Reading a nanobody interface with a Hymenobacter aminopeptidase

The starting design is a nanobody that rests all three CDR loops and part of its framework on a mostly helical surface of its target, an M1 family aminopeptidase from Hymenobacter. Nothing here is measured: every structure and every effect on binding is a computed prediction.

Target sequence: MTHKWWSSGSFNDYNDWLNEAFAVYSSLLYIRSAGDTATYNRVLAKHTAAAAGAPALIGFQKEKYDYPTYRRVVYSKGTVVLAALHQRLGNEKFLTLLAATAAQKTATTEAFLALVEQTTGAENRAWLLALLKH

Starting nanobody: QVQLQESGGGLVQAGGSLRLSCAVSGSIFSIDDVGWYRQAPGKQREFVASIISDGRTFYRDSVKGRFTISRDNAKNTVYLQMNSLKPEDTAVYYCNAERIIDRYFLDTEEYWGQGTQVTVSS

Numbering runs sequentially along each chain, following no antibody scheme. The binder's CDR1, CDR2 and framework gather around target Asp66 and Tyr67, while CDR3 reaches from target Arg71 to Val24, Lys46 and His47. Each variant mutates the template, meaning the best binder so far.

1. Problem: Aspartate 33 packs on target Tyr67, and leucine 106 on target Lys46 and His47, with a backbone hydrogen bond to that lysine. Rate aspartate 33 to arginine plus leucine 106 to arginine as positive, negative or null for affinity. Solution: Strongly negative, by prediction. No reliable pose emerges. Position 106 may prefer an aliphatic side chain to a charge, but either mutation could be responsible.

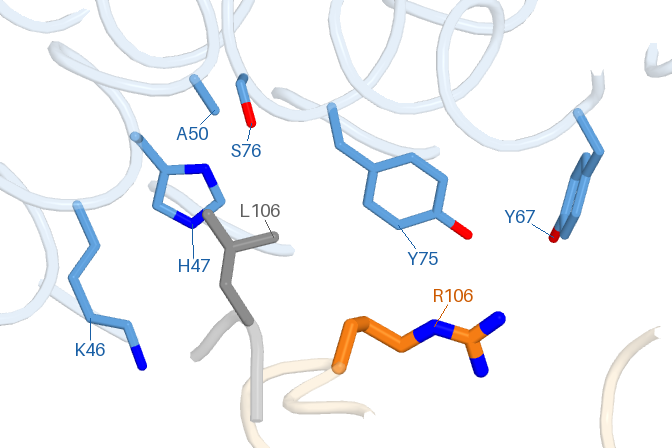
Leucine 106 to arginine, laid onto the template's pose, with the old side chain gray, the new one orange and target residues including Lys46 and His47 blue. Only one of the repeated predictions is pictured each time, with dashes for its possible hydrogen bonds; some don't hold up in repeat predictions, and the text doesn't count them.

2. Problem: In CDR2, threonine 57 grazes target Lys62, and phenylalanine 58 lies against target Lys62, Tyr67 and Tyr70. Does threonine 57 to serine with phenylalanine 58 to isoleucine improve binding? Solution: No, predicted binding is worse. Ser57 has no steady partner, and Ile58 meets only target Glu63. Binder Arg56 loses its hydrogen bond to the target's Phe11 backbone and nears the like charge of target Lys62. The ring probably helps seat this loop.

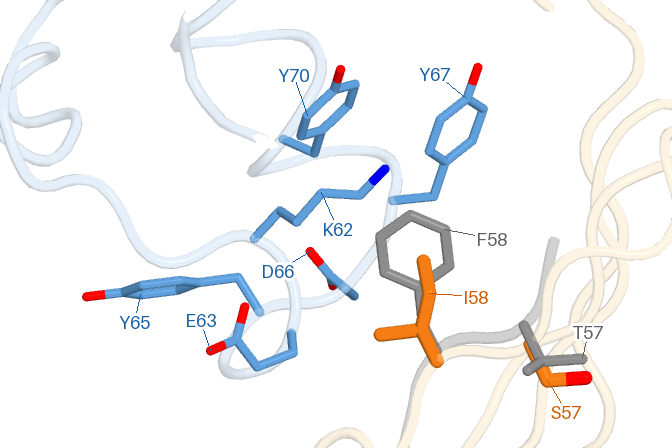
Phenylalanine 58 to isoleucine and threonine 57 to serine, with target Lys62, Glu63, Tyr67 and Tyr70.

3. Problem: Arginine 103 in CDR3 hydrogen-bonds to target Tyr67 and leans on target Tyr75. Determine whether arginine 103 to tyrosine retains, exceeds or falls short of the template's binding. Solution: It retains it in the model, and the template stays. Tyr103 packs against target Arg71 and Tyr75, perhaps offsetting the lost bond.

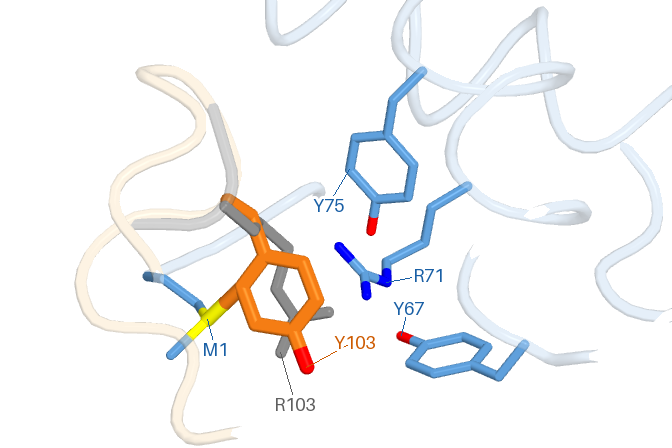
Arginine 103 to tyrosine, with target Tyr67, Arg71 and Tyr75.

4. Problem: Isoleucine 52 in CDR2 touches target Tyr67, and leucine 106 target Lys46 and His47. Does isoleucine 52 to tyrosine with leucine 106 to phenylalanine undermine the template? Solution: Yes, predicted binding falls steeply. The variant cannot be placed confidently, so crowding by either ring is only a guess.

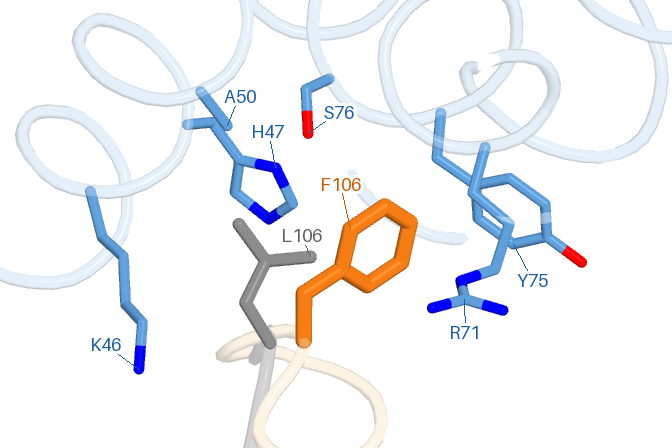
Leucine 106 to phenylalanine, with target Lys46 and His47.

5. Problem: Isoleucine 100 rests on target Arg71. Tyrosine 104 covers target Ala23, Val24 and Ser27, its backbone bonding to target His47. Is isoleucine 100 to leucine with tyrosine 104 to glutamate worth making? Solution: Probably not; binding is predicted to fall. Leu100 keeps its partner. Glu104 keeps the backbone bond and hydrogen-bonds to target Ser27, which seems poor compensation for aromatic packing on a largely nonpolar patch.

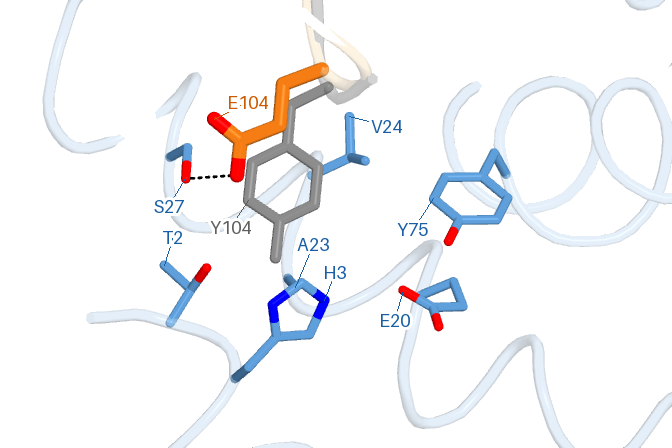
Tyrosine 104 to glutamate, with target Ala23, Val24 and Ser27.

6. Problem: Serine 50 brushes target Tyr67, phenylalanine 58 packs on that same ring, and tyrosine 104 sits by target Val24. How do serine 50 to valine, phenylalanine 58 to histidine and tyrosine 104 to tryptophan together rate for affinity? Solution: Strongly negative, as computed. With no dependable pose, none of the three can be singled out.

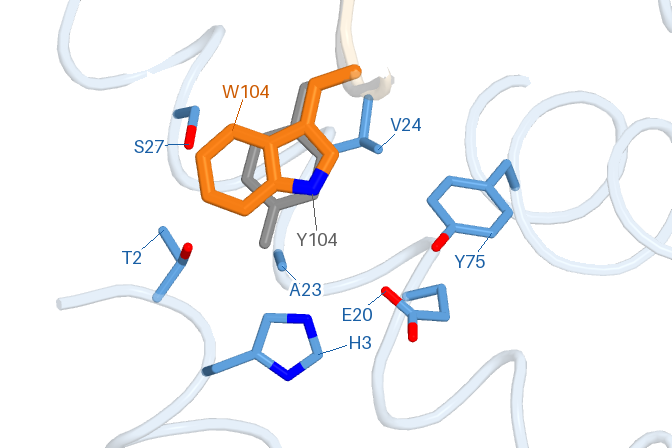
Tyrosine 104 to tryptophan, with target Ala23, Val24 and Ser27.

7. Problem: Glutamate 98 in CDR3 forms a salt bridge with target Arg71. Does glutamate 98 to aspartate improve binding? Solution: No, modelled binding weakens. Asp98 loses the bridge and only skims target Pro68. The charge is unchanged, but a side chain one carbon shorter probably reaches the arginine less easily.

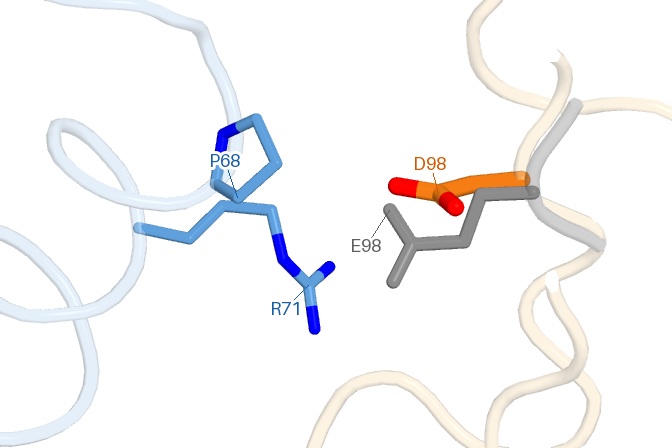
Glutamate 98 to aspartate, with target Pro68 and Arg71.

8. Problem: Return to arginine 103, beside target Tyr67 and Tyr75. Does arginine 103 to glutamate retain, exceed or fall short of the template's binding? Solution: It is predicted to retain it, and is not carried forward. Glu103 packs on and hydrogen-bonds to target Tyr75, though near the like charge of target Glu20. Charge seems to matter little here.

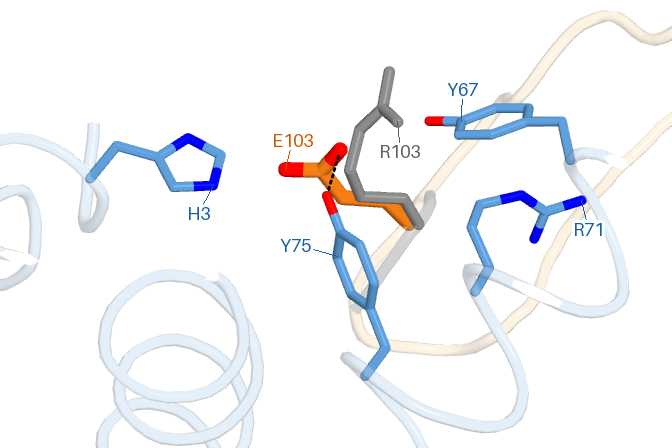
Arginine 103 to glutamate, with target Tyr67, Arg71 and Tyr75.

9. Problem: Aspartate 107 in CDR3 makes only glancing contact with target Lys46. Does aspartate 107 to glycine undermine the template? Solution: Yes, expected binding declines. Gly107 has no lasting contact, and binder Phe105 loses its backbone hydrogen bond to target Lys46. Glycine may loosen the loop, besides removing a complementary charge.

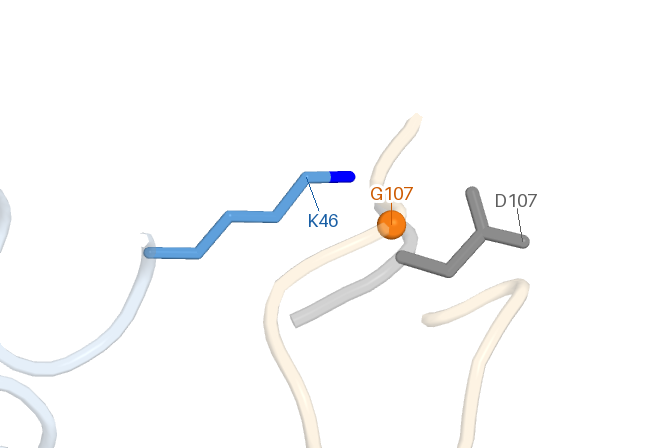
Aspartate 107 to glycine, with target Lys46.

10. Problem: Aspartate 33 meets target Tyr67, and leucine 106 target Lys46 and His47. Is aspartate 33 to phenylalanine with leucine 106 to histidine worthwhile? Solution: Probably not; a large loss of binding is predicted. Either ring may be too bulky, but there is no trustworthy pose to check.

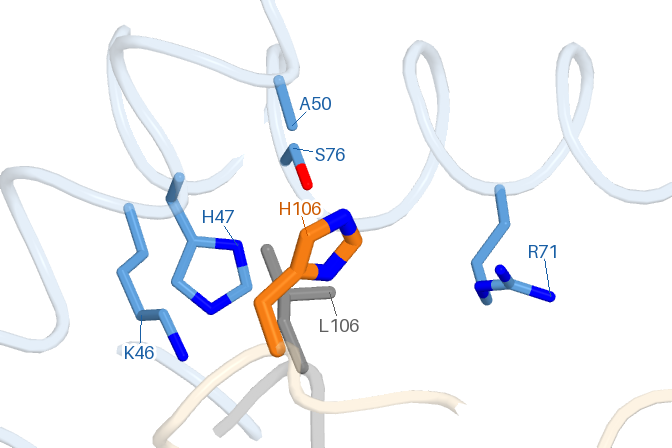
Leucine 106 to histidine, with target Lys46 and His47.

11. Problem: Isoleucine 52 lies on target Tyr67, leucine 106 lies on target Lys46 and His47, and threonine 108 grazes target Arg71. Rate isoleucine 52 to methionine, leucine 106 to glutamate and threonine 108 to glutamate together. Solution: Strongly negative for predicted affinity. No convincing pose forms, so placing acids near basic target residues is apparently not enough.

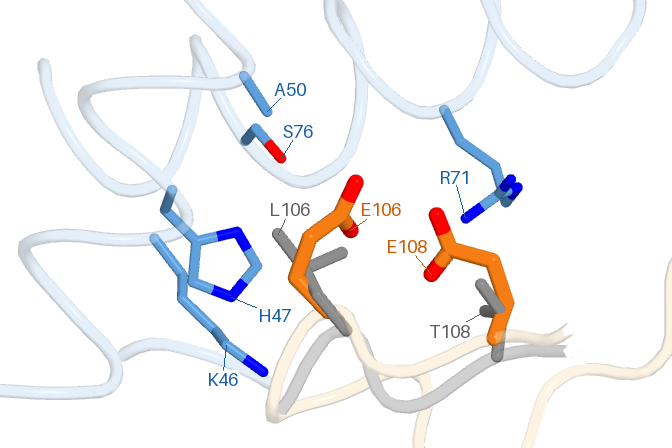
Leucine 106 to glutamate and threonine 108 to glutamate, with target Lys46, His47 and Arg71.

12. Problem: Arginine 56 bonds to the target's Phe11 backbone, while leucine 106 covers target Lys46 and His47. Does arginine 56 to isoleucine with leucine 106 to glycine improve binding? Solution: No, computed binding is far worse. The pose is uncertain; losing a hydrogen bond donor and a packing side chain plausibly weakens separate footholds.

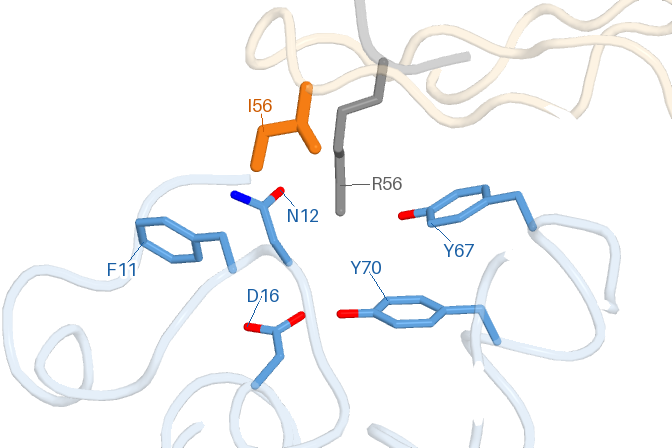
Arginine 56 to isoleucine, with target Phe11, Asp16 and Tyr70.

13. Problem: Aspartate 33 in CDR1 sits against target Tyr67. Determine whether aspartate 33 to asparagine retains, exceeds or falls short of the template's binding. Solution: It is predicted to exceed it, and becomes the template. Asn33 keeps the same contact while CDR3 resettles. Binder Tyr104 trades target Val24 for Leu28 and Val43, binder Phe105 replaces Arg103 on target Tyr75, and binder Ile100 leaves target Arg71. A neutral amide of similar size may be easier to bury against a ring than a carboxylate.

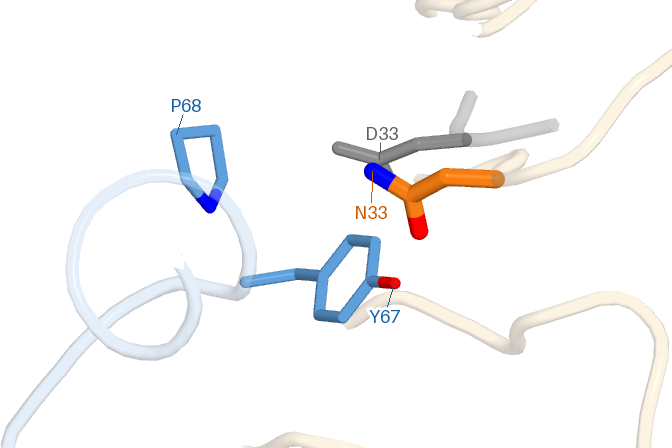
Aspartate 33 to asparagine, with target Tyr67 and Pro68.

14. Problem: Tyrosine 104 now touches target Leu28 and Val43, and leucine 106 still touches target Lys46 and His47. Does tyrosine 104 to tryptophan with leucine 106 to valine undermine the template? Solution: No, it builds on it in the prediction, and both mutations are kept. Trp104 spans target Val24, Leu28, Thr39 and Val43, hydrogen-bonds to target Ser27 and retains the backbone bond to target His47. Val106 preserves leucine's packing, and binder Asp107 settles on target Lys46. The larger ring probably fills the patch better, though neither mutation is tested alone. Variant 6 also carries this tryptophan, so context seems to matter.

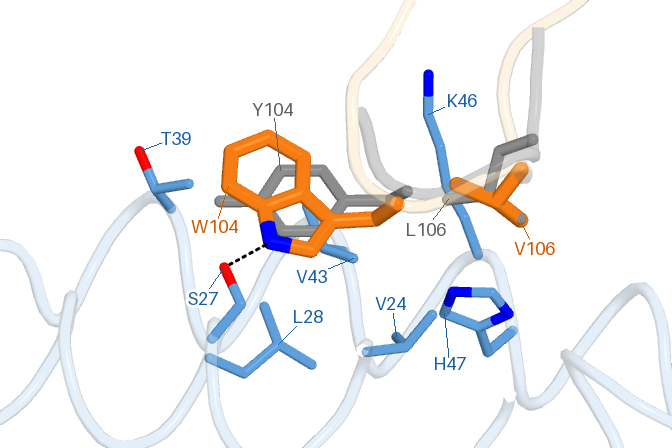
Tyrosine 104 to tryptophan and leucine 106 to valine, with target Val24, Ser27, Leu28, Val43, Lys46 and His47.

15. Problem: Tyrosine 59 in CDR2 scarcely reaches target Glu63. Is tyrosine 59 to leucine worth it? Solution: Not for binding; little change is expected, and the template stands. Leu59 is equally peripheral, which probably explains the tolerance.

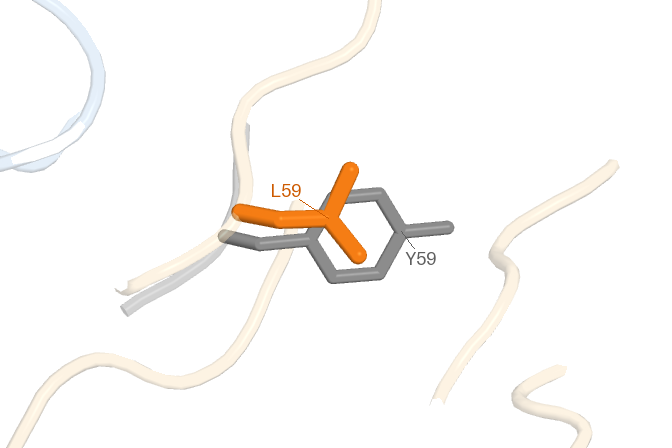
Tyrosine 59 to leucine, with no target residue near enough to draw.

16. Problem: Tyrosine 59 skims target Glu63, while isoleucine 101 and glutamate 110 in CDR3 lack steady target partners. Rate tyrosine 59 to isoleucine, isoleucine 101 to leucine and glutamate 110 to glutamine together. Solution: Positive for predicted affinity, and this becomes the template. Ile59 stays marginal, Leu101 stays clear, and Gln110 brushes target Pro68. Binder Asp61 gains a backbone-to-backbone hydrogen bond with target Glu63, binder Ile100 returns to target Arg71, and binder Arg56 loses a hydrogen bond to target Tyr70. The benefit looks indirect and cannot be assigned to one mutation.

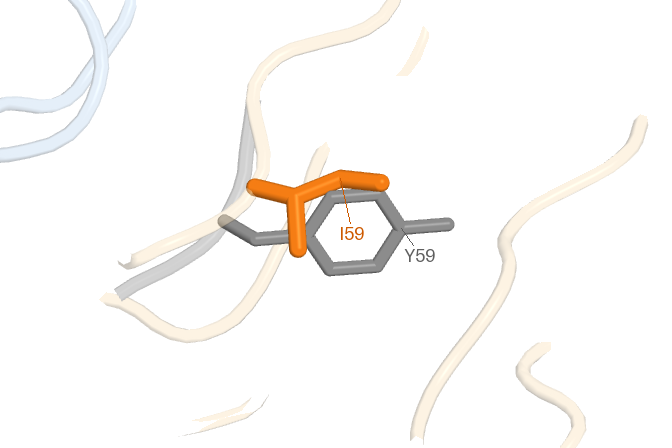
Tyrosine 59 to isoleucine, with no target residue near enough to draw.

17. Problem: Asparagine 33 rests on target Tyr67, and glutamate 98 pairs with target Arg71. Does asparagine 33 to aspartate with glutamate 98 to aspartate improve binding? Solution: No, predicted binding is far worse. Both contacts survive, salt bridge included, but binder Asp61 loses its bond to target Glu63. The contacts hardly explain so large a drop, although its direction agrees with variants 7 and 13.

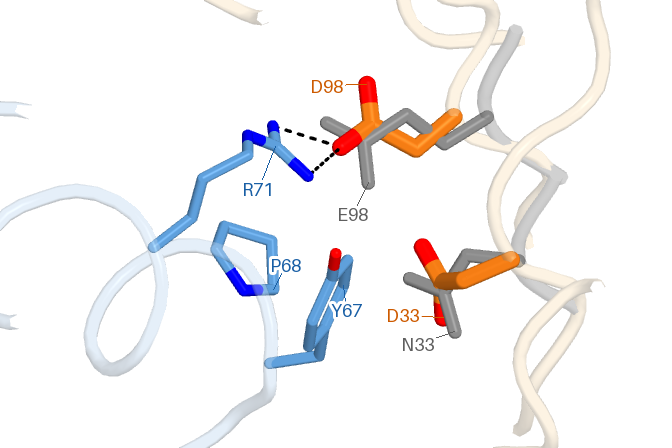
Glutamate 98 to aspartate and asparagine 33 to aspartate, with target Tyr67, Pro68 and Arg71.

The best design is variant 16, carrying Asn33, Ile59, Leu101, Trp104, Val106 and Gln110. Its interface is confidently modelled, and its predicted binding is far better than the starting design's.

Final nanobody: QVQLQESGGGLVQAGGSLRLSCAVSGSIFSIDNVGWYRQAPGKQREFVASIISDGRTFIRDSVKGRFTISRDNAKNTVYLQMNSLKPEDTAVYYCNAERILDRWFVDTEQYWGQGTQVTVSS

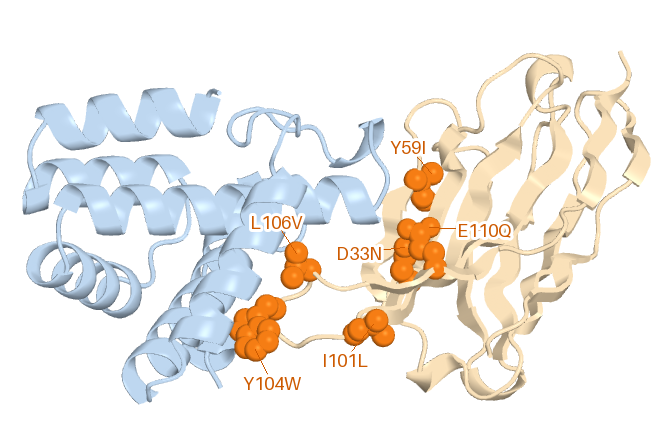
The final complex, with the target pale blue, the binder pale orange and side chains that differ from the start as orange spheres.

What, then, does this target want? In CDR3, the predictions favor a large aromatic at 104 for the nonpolar patch around target Val24, Leu28 and Val43, and a modest aliphatic at 106 against target Lys46 and His47. They favor Glu98 and Asp107 for salt bridges with target Arg71 and Lys46, respectively. Around target Tyr67 they favor neutral Asn33, aliphatic Ile52 and aromatic Phe58, with binder Arg56 reaching target Phe11 and Asp16. Binder Tyr37 and Phe47 on target Asp66, and binder Phe105 on target Arg71 and Tyr75, also support the interface but go untested.

Binder position 103 appears tolerant. The predictions disfavor shortening 98, placing glycine at 107 and, less certainly, removing the ring at 58 or 104. Every variant with a charge, ring or glycine at 106 loses its predicted pose, so these are best avoided, although each comes with other mutations that may share the blame.